Mutating an antibody Fv against a lipocalin-like protein

The target is a lipocalin-like domain-containing protein from Pseudomonadota: MNTRALIALAAGLALAGGACAQAGCPAAADVAQQQLLGLWRAEFADGGAGATLLLEPHPEYPQSVRGAINRGGERALVAGDADSGEFTLEESVNGRNISAVWLGDVVEGSCGREIRGTWKAEGNPRTRAFVLRRQ

The starting Fv has a heavy chain (HC) and a light chain (LC): VH: QVQLQQSGAEVKKPGSSVKVSCKASGGTFRKYRISWVRQAPGQGLEWMGGIALVFSIANYAQKFQGRVTITADESTSTAYMELSSLRSEDTAVYYCAQSERGTFVFFYWGKGTLVTVSS VL: SYVLTQPPSASGTPGQRVAISCSGSNSNTEIKNVHWYQQLPGAAPKLLIYSNNKRPSGVPDRFSGSNSGTSASLAISRLQSEDEADYYCAASEEVIGPGVFGGGTKVTVL

Co-folded model of the target and the binder:
Amino acid sequence: MNTRALIALAAGLALAGGACAQAGCPAAADVAQQQLLGLWRAEFADGGAGATLLLEPHPEYPQSVRGAINRGGERALVAGDADSGEFTLEESVNGRNISAVWLGDVVEGSCGREIRGTWKAEGNPRTRAFVLRRQ
Amino acid sequence: QVQLQQSGAEVKKPGSSVKVSCKASGGTFRKYRISWVRQAPGQGLEWMGGIALVFSIANYAQKFQGRVTITADESTSTAYMELSSLRSEDTAVYYCAQSERGTFVFFYWGKGTLVTVSS
Amino acid sequence: SYVLTQPPSASGTPGQRVAISCSGSNSNTEIKNVHWYQQLPGAAPKLLIYSNNKRPSGVPDRFSGSNSGTSASLAISRLQSEDEADYYCAASEEVIGPGVFGGGTKVTVL
Repeated sequence: MNTRALIALAAGLALAGGACAQAGCPAAADVAQQQLLGLWRAEFADGGAGATLLLEPHPEYPQSVRGAINRGGERALVAGDADSGEFTLEESVNGRNISAVWLGDVVEGSCGREIRGTWKAEGNPRTRAFVLRRQ
Repeated sequence: QVQLQQSGAEVKKPGSSVKVSCKASGGTFRKYRISWVRQAPGQGLEWMGGIALVFSIANYAQKFQGRVTITADESTSTAYMELSSLRSEDTAVYYCAQSERGTFVFFYWGKGTLVTVSS
Repeated sequence: SYVLTQPPSASGTPGQRVAISCSGSNSNTEIKNVHWYQQLPGAAPKLLIYSNNKRPSGVPDRFSGSNSGTSASLAISRLQSEDEADYYCAASEEVIGPGVFGGGTKVTVL
């Protein structure tokens, strides 16, 4: 592991929880397209409407995903990926402009099933903290 | 580390178009956001727009909406900026700059491309 | 339409400390995550400070940044002749959204 003391942090969290590592449980840094596919639920710390995210393989970038999000009835297209434990996803409501970004970290010890970070509308400095959990 | 190689200087007539290229090396191209920033002689820096590569979607500063087109070619790791309907006040150095998705911090800059618009 | 305001110039002699301010167009405007770029004569801009006070690898520790919430500052300690350049602030994650640069400050080393 050559980046993101997140391996050390994730290993530390796993050790604090006892025997957290399971066979077939990827470390946060190893989460890639395959672990991102499918249905995700997002909850925002501010108590606003949550979101449902459906991710599928990206047709042109084998390490990336694309899909759709529904946030409180507002629908958007999304694309992004995870690399070295970092998750980035961009939204477009109209297909012509990026409308929002998700920037997060895969939670170590979650087997790639939990991501935490901030959501931000393009051009608006306010951010919203989120937790994203795989179904 | 990222390196950004820009195309050479151009001299253009008013009313024409220019297309400047920015070839990226190093890093992971799909994760970049490539922006274009211009600087007229003796003036400050002015963001024109940028492109999110994996999404293939560009955003533009309102001042340039309708005149600028930003594109990218993943196979050659190259971004392009085309500015149309050139005027003398478009004479400037045009820089490409790289940020990561979800940030607007320009960690790497090209050396710039001088575009001169003269009648 | 939203601008970041910098003094147009600043000067000092070698060894002195020079500070450059950056504020929004309204004195009550909160600015967050201010970035600083150095542009040497004839060169492209170079990232000097990001996220208020962080230095990229290769930037000397005599460059430092701070942000009081409504005003940011770049400080150059132990001023050297090669620090003669234009310095630009930029802000993100505020109402002054991405792609907004200050007007620049020309630093002259006397």

The site is a strand surface where target L77, V78 and A79 lie near the acidic D81, D83 and E90, bordered by loops carrying Y61 and I98. Binder residues are always marked HC or LC, and numbering is sequential along each chain. All structures and binding outcomes here are computational, predicted by a model rather than measured.

1. The HC F55Y + HC N59G variant probably binds much less strongly than the starting design. In CDR-H2, HC F55 rests against target L77 to A79, E90 to S92 and I98, while HC N59 hydrogen-bonds to the I98 backbone. Tyrosine may bury a hydroxyl, and glycine removes the bonding side chain. The candidate has no reliable pose to show which matters, and the start remains the working design.

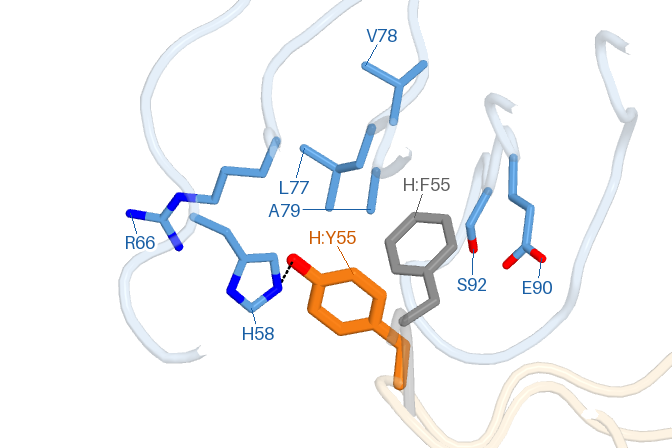
HC F55Y near target L77, A79 and E90, with the old side chain gray, the new one orange and target residues blue. These views use one predicted model apiece and draw its polar contacts as dashes; only those that persist from model to model count as bonds in the text.

2. Applied to this binder, HC R33E + HC N59L is predicted to be highly detrimental to binding. HC R33, in CDR-H1, only grazes target E90 and I98, but glutamate there could repel E90. Leucine at HC 59 is close to asparagine in size but cannot make its hydrogen bond. The new complex is too uncertain to check either idea.

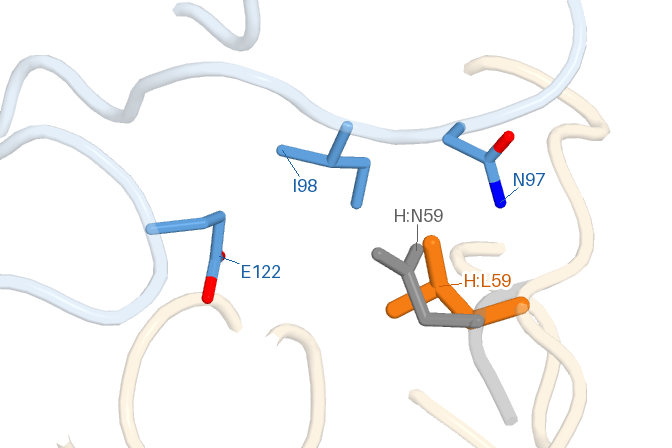
HC N59L beside target N97, I98 and E122.

3. With HC A52V + LC E94N in place, predicted binding rises. HC V52, in CDR-H2, keeps alanine's contact with target I98 and also reaches E90, perhaps filling spare room. In CDR-L3, LC E94 only skims target G123 and P125, whereas the neutral LC N94 settles against E122, possibly because charge repulsion eases. LC I96 gains packing and a backbone hydrogen bond with E122, while HC V54 loses contact with Y61. Either mutation could be responsible, and both enter the working design.

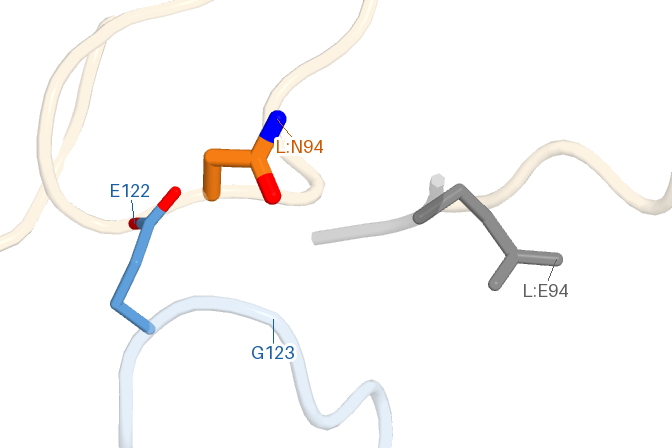
LC E94N beside target E122 and G123, with the two designs superimposed.

4. If we introduce HC R30E + LC V95R, we can expect much looser binding. HC R30, in CDR-H1, lies against target Y61, hydrogen-bonds to Q63 and forms a salt bridge with D81, which glutamate would tend to repel. LC V95, in CDR-L3, nestles among target V101, K120 and E122, where arginine may be too long. The model cannot place this candidate with confidence, and it is dropped.

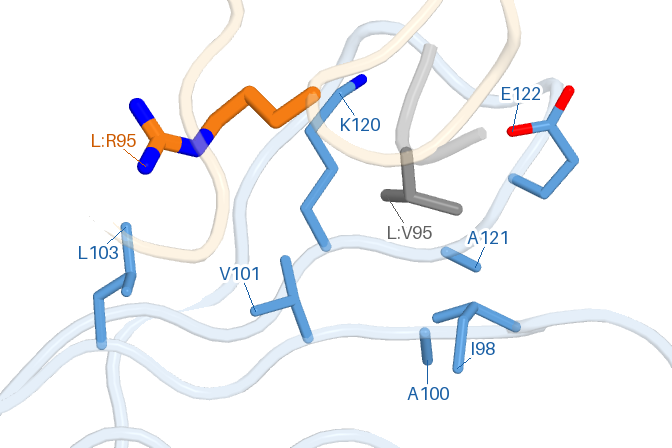
LC V95R among target V101, L103, K120 and E122, with the two designs superimposed.

5. With HC R30S + HC L53P, computed binding comes out far weaker than for the working design. Serine is too short and too neutral to replace the salt bridge from HC R30 to target D81. HC L53, in CDR-H2, has a backbone hydrogen bond to Y61 that proline's rigid ring could disturb. No dependable structure emerges to separate these effects, and the pair is set aside.

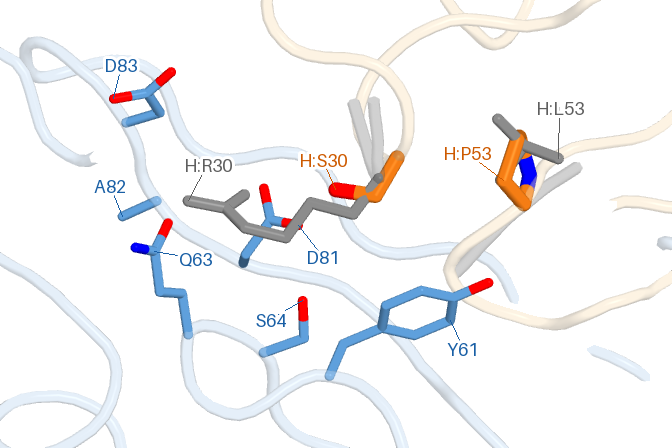
HC R30S + HC L53P near target Y61, Q63 and D81, with the two designs superimposed.

6. The mutant HC L53E + HC F55W is classed by prediction as strongly affinity-reducing. HC L53 bonds to target Y61 through its backbone, and glutamate adds negative charge near an already acidic site. Tryptophan may overfill the space that HC F55 occupies between target A79, S92 and I98. Both explanations are tentative, since the binding mode is unresolved.

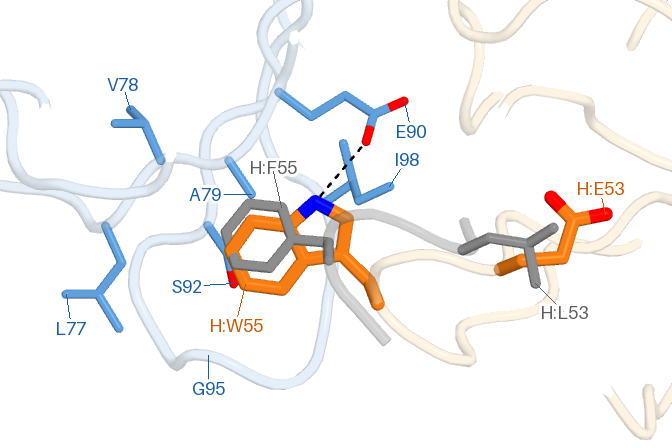
HC L53E + HC F55W with target L77, A79, S92 and I98.

7. The LC V95R variant probably binds much less strongly. LC V95 contacts target V101, K120 and E122, with a backbone hydrogen bond to E122. Arginine, which yields no trustworthy pose, may crowd V101 or repel K120. This mutation alone could account for candidate 4, so that result says little about HC R30E.

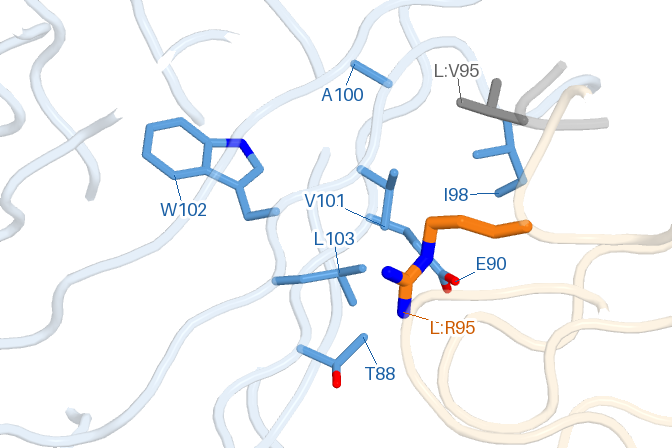
LC V95R near target I98, A100, V101 and L103, with the two designs superimposed.

8. Applied to the working design, HC V54S + HC G102D is predicted to be very damaging to binding. HC V54, in CDR-H2, covers target A79 and G80 and makes a backbone hydrogen bond to H58; serine offers less nonpolar surface. HC G102, in CDR-H3, bonds through its backbone to target E90, so aspartate would put one acid beside another. The new contacts cannot be modelled reliably.

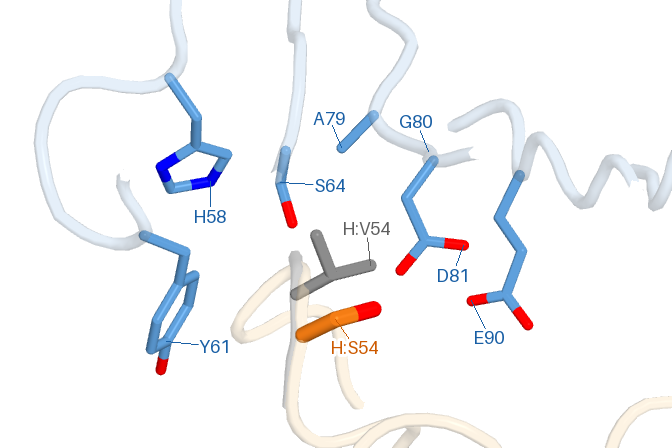
HC V54S among target H58, Y61, A79 and G80.

9. With HC L53P + HC I57E in place, modelled binding falls sharply. HC I57, in CDR-H2, leans on target G95, N97 and I98, and a charged glutamate may be a poor partner for I98. Proline again alters the backbone that bonds to Y61. With no settled pose and two mutations at once, the cause stays open.

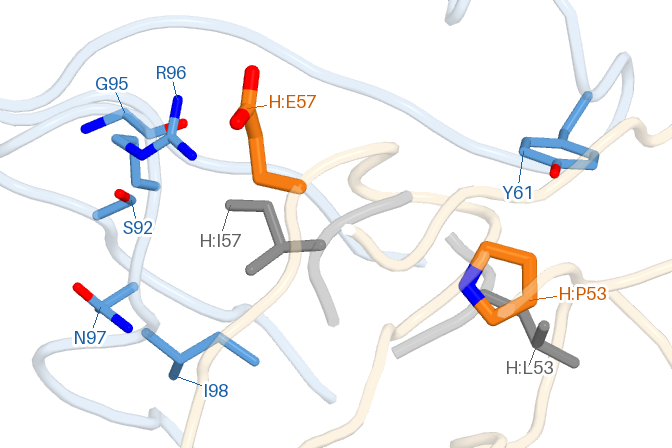
HC L53P + HC I57E with target Y61, G95, N97 and I98.

10. If we introduce HC F55L + HC I57A, the prediction is tighter binding. HC L55 still meets target L77 to A79, E90 and E91 but gives up S92 and I98. HC A57 keeps N97 and I98 and releases G95. The smaller side chains may let CDR-H2 sit closer, since HC A58 gains backbone hydrogen bonds with R96 and N97, and HC V54 regains Y61. The backbone bonds from HC L53 to Y61 and from LC I96 to E122 disappear. Both mutations join the working design, with their separate contributions unknown.

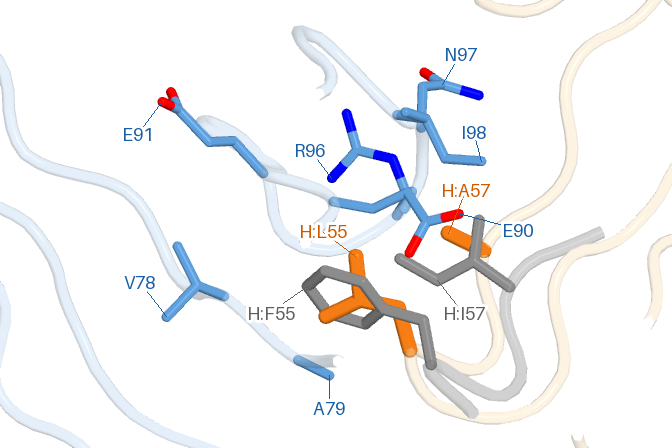
HC F55L + HC I57A with target V78, A79, E90, N97 and I98.

11. With HC V54S + HC N59Y, predicted binding comes out far weaker than for the working design. HC V54 now touches target Y61 and A79, surfaces that seem better suited to valine than to serine. HC N59 both touches I98 and bonds to its backbone, a geometry that a bulky ring is unlikely to copy. The candidate's own pose is uncertain.

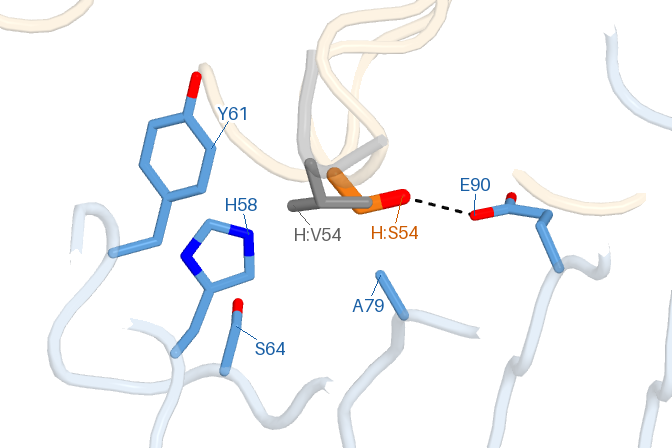
HC V54S near target H58, Y61 and A79.

12. The model classes HC N59I as strongly affinity-reducing. Isoleucine still touches target I98 but cannot hydrogen-bond to its backbone. HC L55 loses L77, and HC R101, in CDR-H3, loses its salt bridge with E90 and its bond to the T88 backbone, although LC N94 gains contact with K120. This single mutation suggests that the amide of HC N59 helps position the binder, which fits the earlier candidates carrying glycine, leucine or tyrosine there.

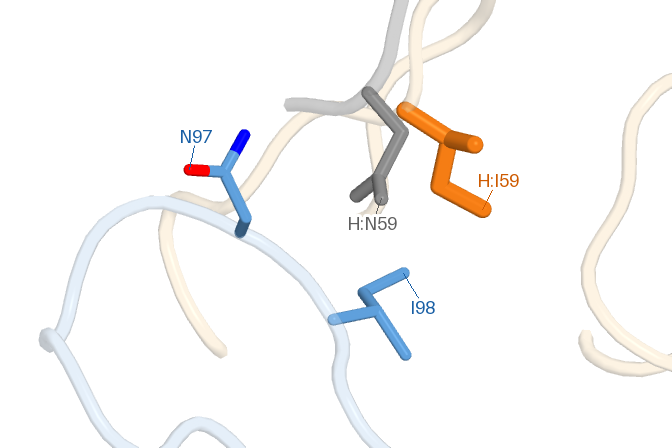
HC N59I beside target N97 and I98.

13. The HC L55W variant probably binds far less strongly. Tryptophan retains target L77 to A79 and E90, and trades E91 for S92 and I98. Meanwhile HC A57 loses N97, and HC R101 again loses its bonds to E90 and the T88 backbone. The large ring may wedge the surfaces apart, gaining local contact at the expense of polar bonds elsewhere.

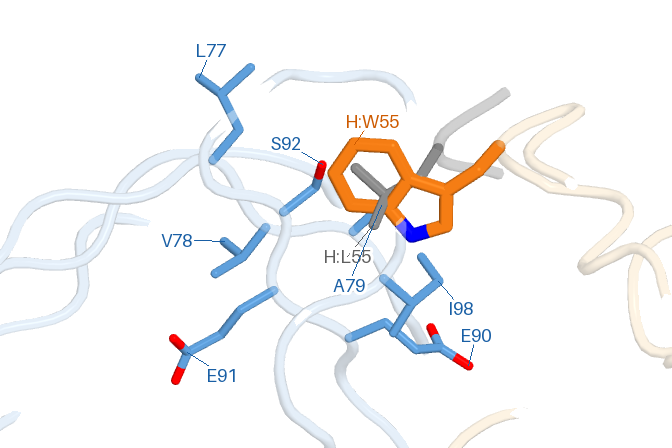
HC L55W among target L77, A79, E90, S92 and I98.

14. Applied to this binder, HC N59Y + LC E93Y is predicted to be severely detrimental to binding. Tyrosine at HC 59 once more removes the amide that bonds to target I98. LC E93, in CDR-L3, has a backbone hydrogen bond to K120, and its charge may also suit that lysine. No credible pose results, and the part played by LC E93Y is unknown.

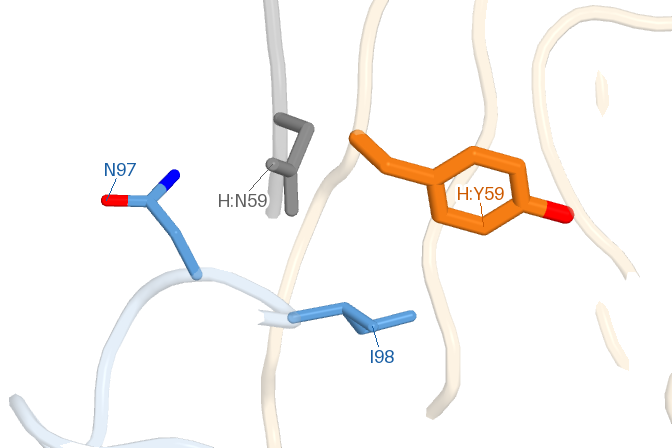
HC N59Y beside target N97 and I98.

15. With HC L53P in place, predicted binding rises greatly, and the mutation enters the working design. Leucine and proline both merely brush target Y61. LC N94 gains K120 and HC L55 loses L77, but these shifts do not explain so large a gain. Proline may hold CDR-H2 in a favorable shape. The losses in candidates 5 and 9 could then reflect HC R30S and HC I57E, or the earlier background, in which HC L53 still has a backbone bond to lose.

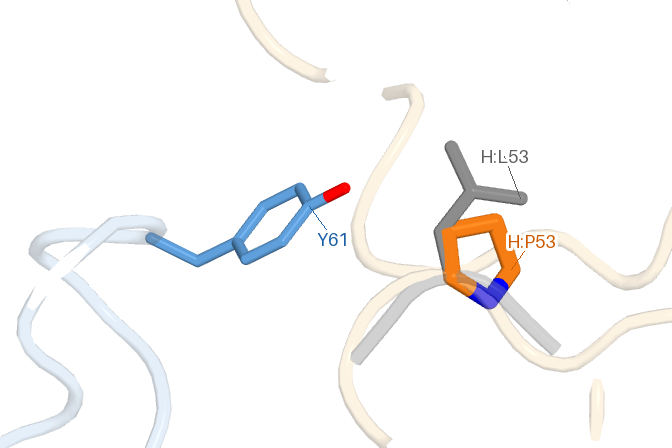
HC L53P beside target Y61.

16. If we introduce HC L55K + LC I96V, we expect much looser binding. HC L55 now sits among target V78, A79, E90 to S92 and I98, where burying lysine's charge may be costly despite the nearby acids. LC I96 spans target I98, A100, V101 and E122, and the shorter valine could leave a gap. The model finds no convincing arrangement, and neither mutation is kept.

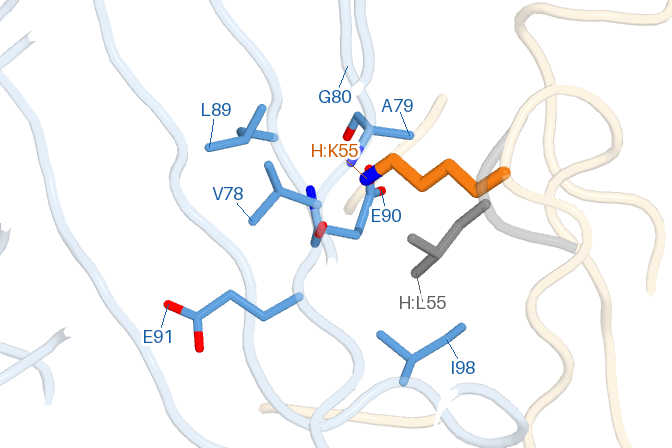
HC L55K among target V78, A79, E90 and I98, with the two designs superimposed.

The best design overall is candidate 15, which carries HC A52V + HC L53P + HC F55L + HC I57A + LC E94N. It is predicted to bind far better than the start, and its interface is modelled with confidence.

Its sequence is: VH: QVQLQQSGAEVKKPGSSVKVSCKASGGTFRKYRISWVRQAPGQGLEWMGGIVPVLSAANYAQKFQGRVTITADESTSTAYMELSSLRSEDTAVYYCAQSERGTFVFFYWGKGTLVTVSS VL: SYVLTQPPSASGTPGQRVAISCSGSNSNTEIKNVHWYQQLPGAAPKLLIYSNNKRPSGVPDRFSGSNSGTSASLAISRLQSEDEADYYCAASENVIGPGVFGGGTKVTVL

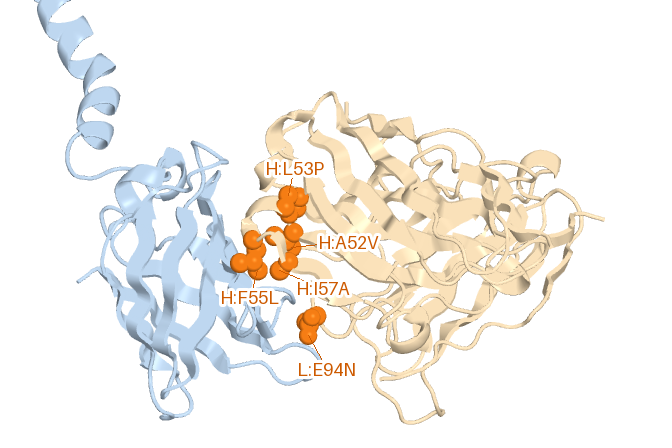
The whole final complex, with the target pale blue, the binder pale orange and the side chains that differ from the start as orange spheres.

Against this target, the predictions favor a compact, largely nonpolar CDR-H2. HC V52, HC V54 and HC L55 cover the patch around target A79, E90 and I98, while a small HC A57 accompanies backbone bonding from HC A58 to R96 and N97. Single mutations give the clearest support to proline at HC 53 in this loop, leucine over tryptophan at HC 55, and a hydrogen-bonding asparagine at HC 59.

Around that core, the modelled interface pairs positive side chains with the target's acids: HC R30 with D81, HC K31 with D83, and HC R101 with D81 and E90. CDR-L3 supplies the branched nonpolar LC V95 and LC I96 around target V101, and a neutral LC N94 that bonds to the A121 backbone.

The predictions argue against extra bulk at HC 55, arginine at LC 95 and loss of the HC N59 amide. More tentatively, because the evidence comes from paired mutations, they disfavor new acids in the HC loops, polar replacements at HC 54 or HC 55, and removal of the charge at HC 30.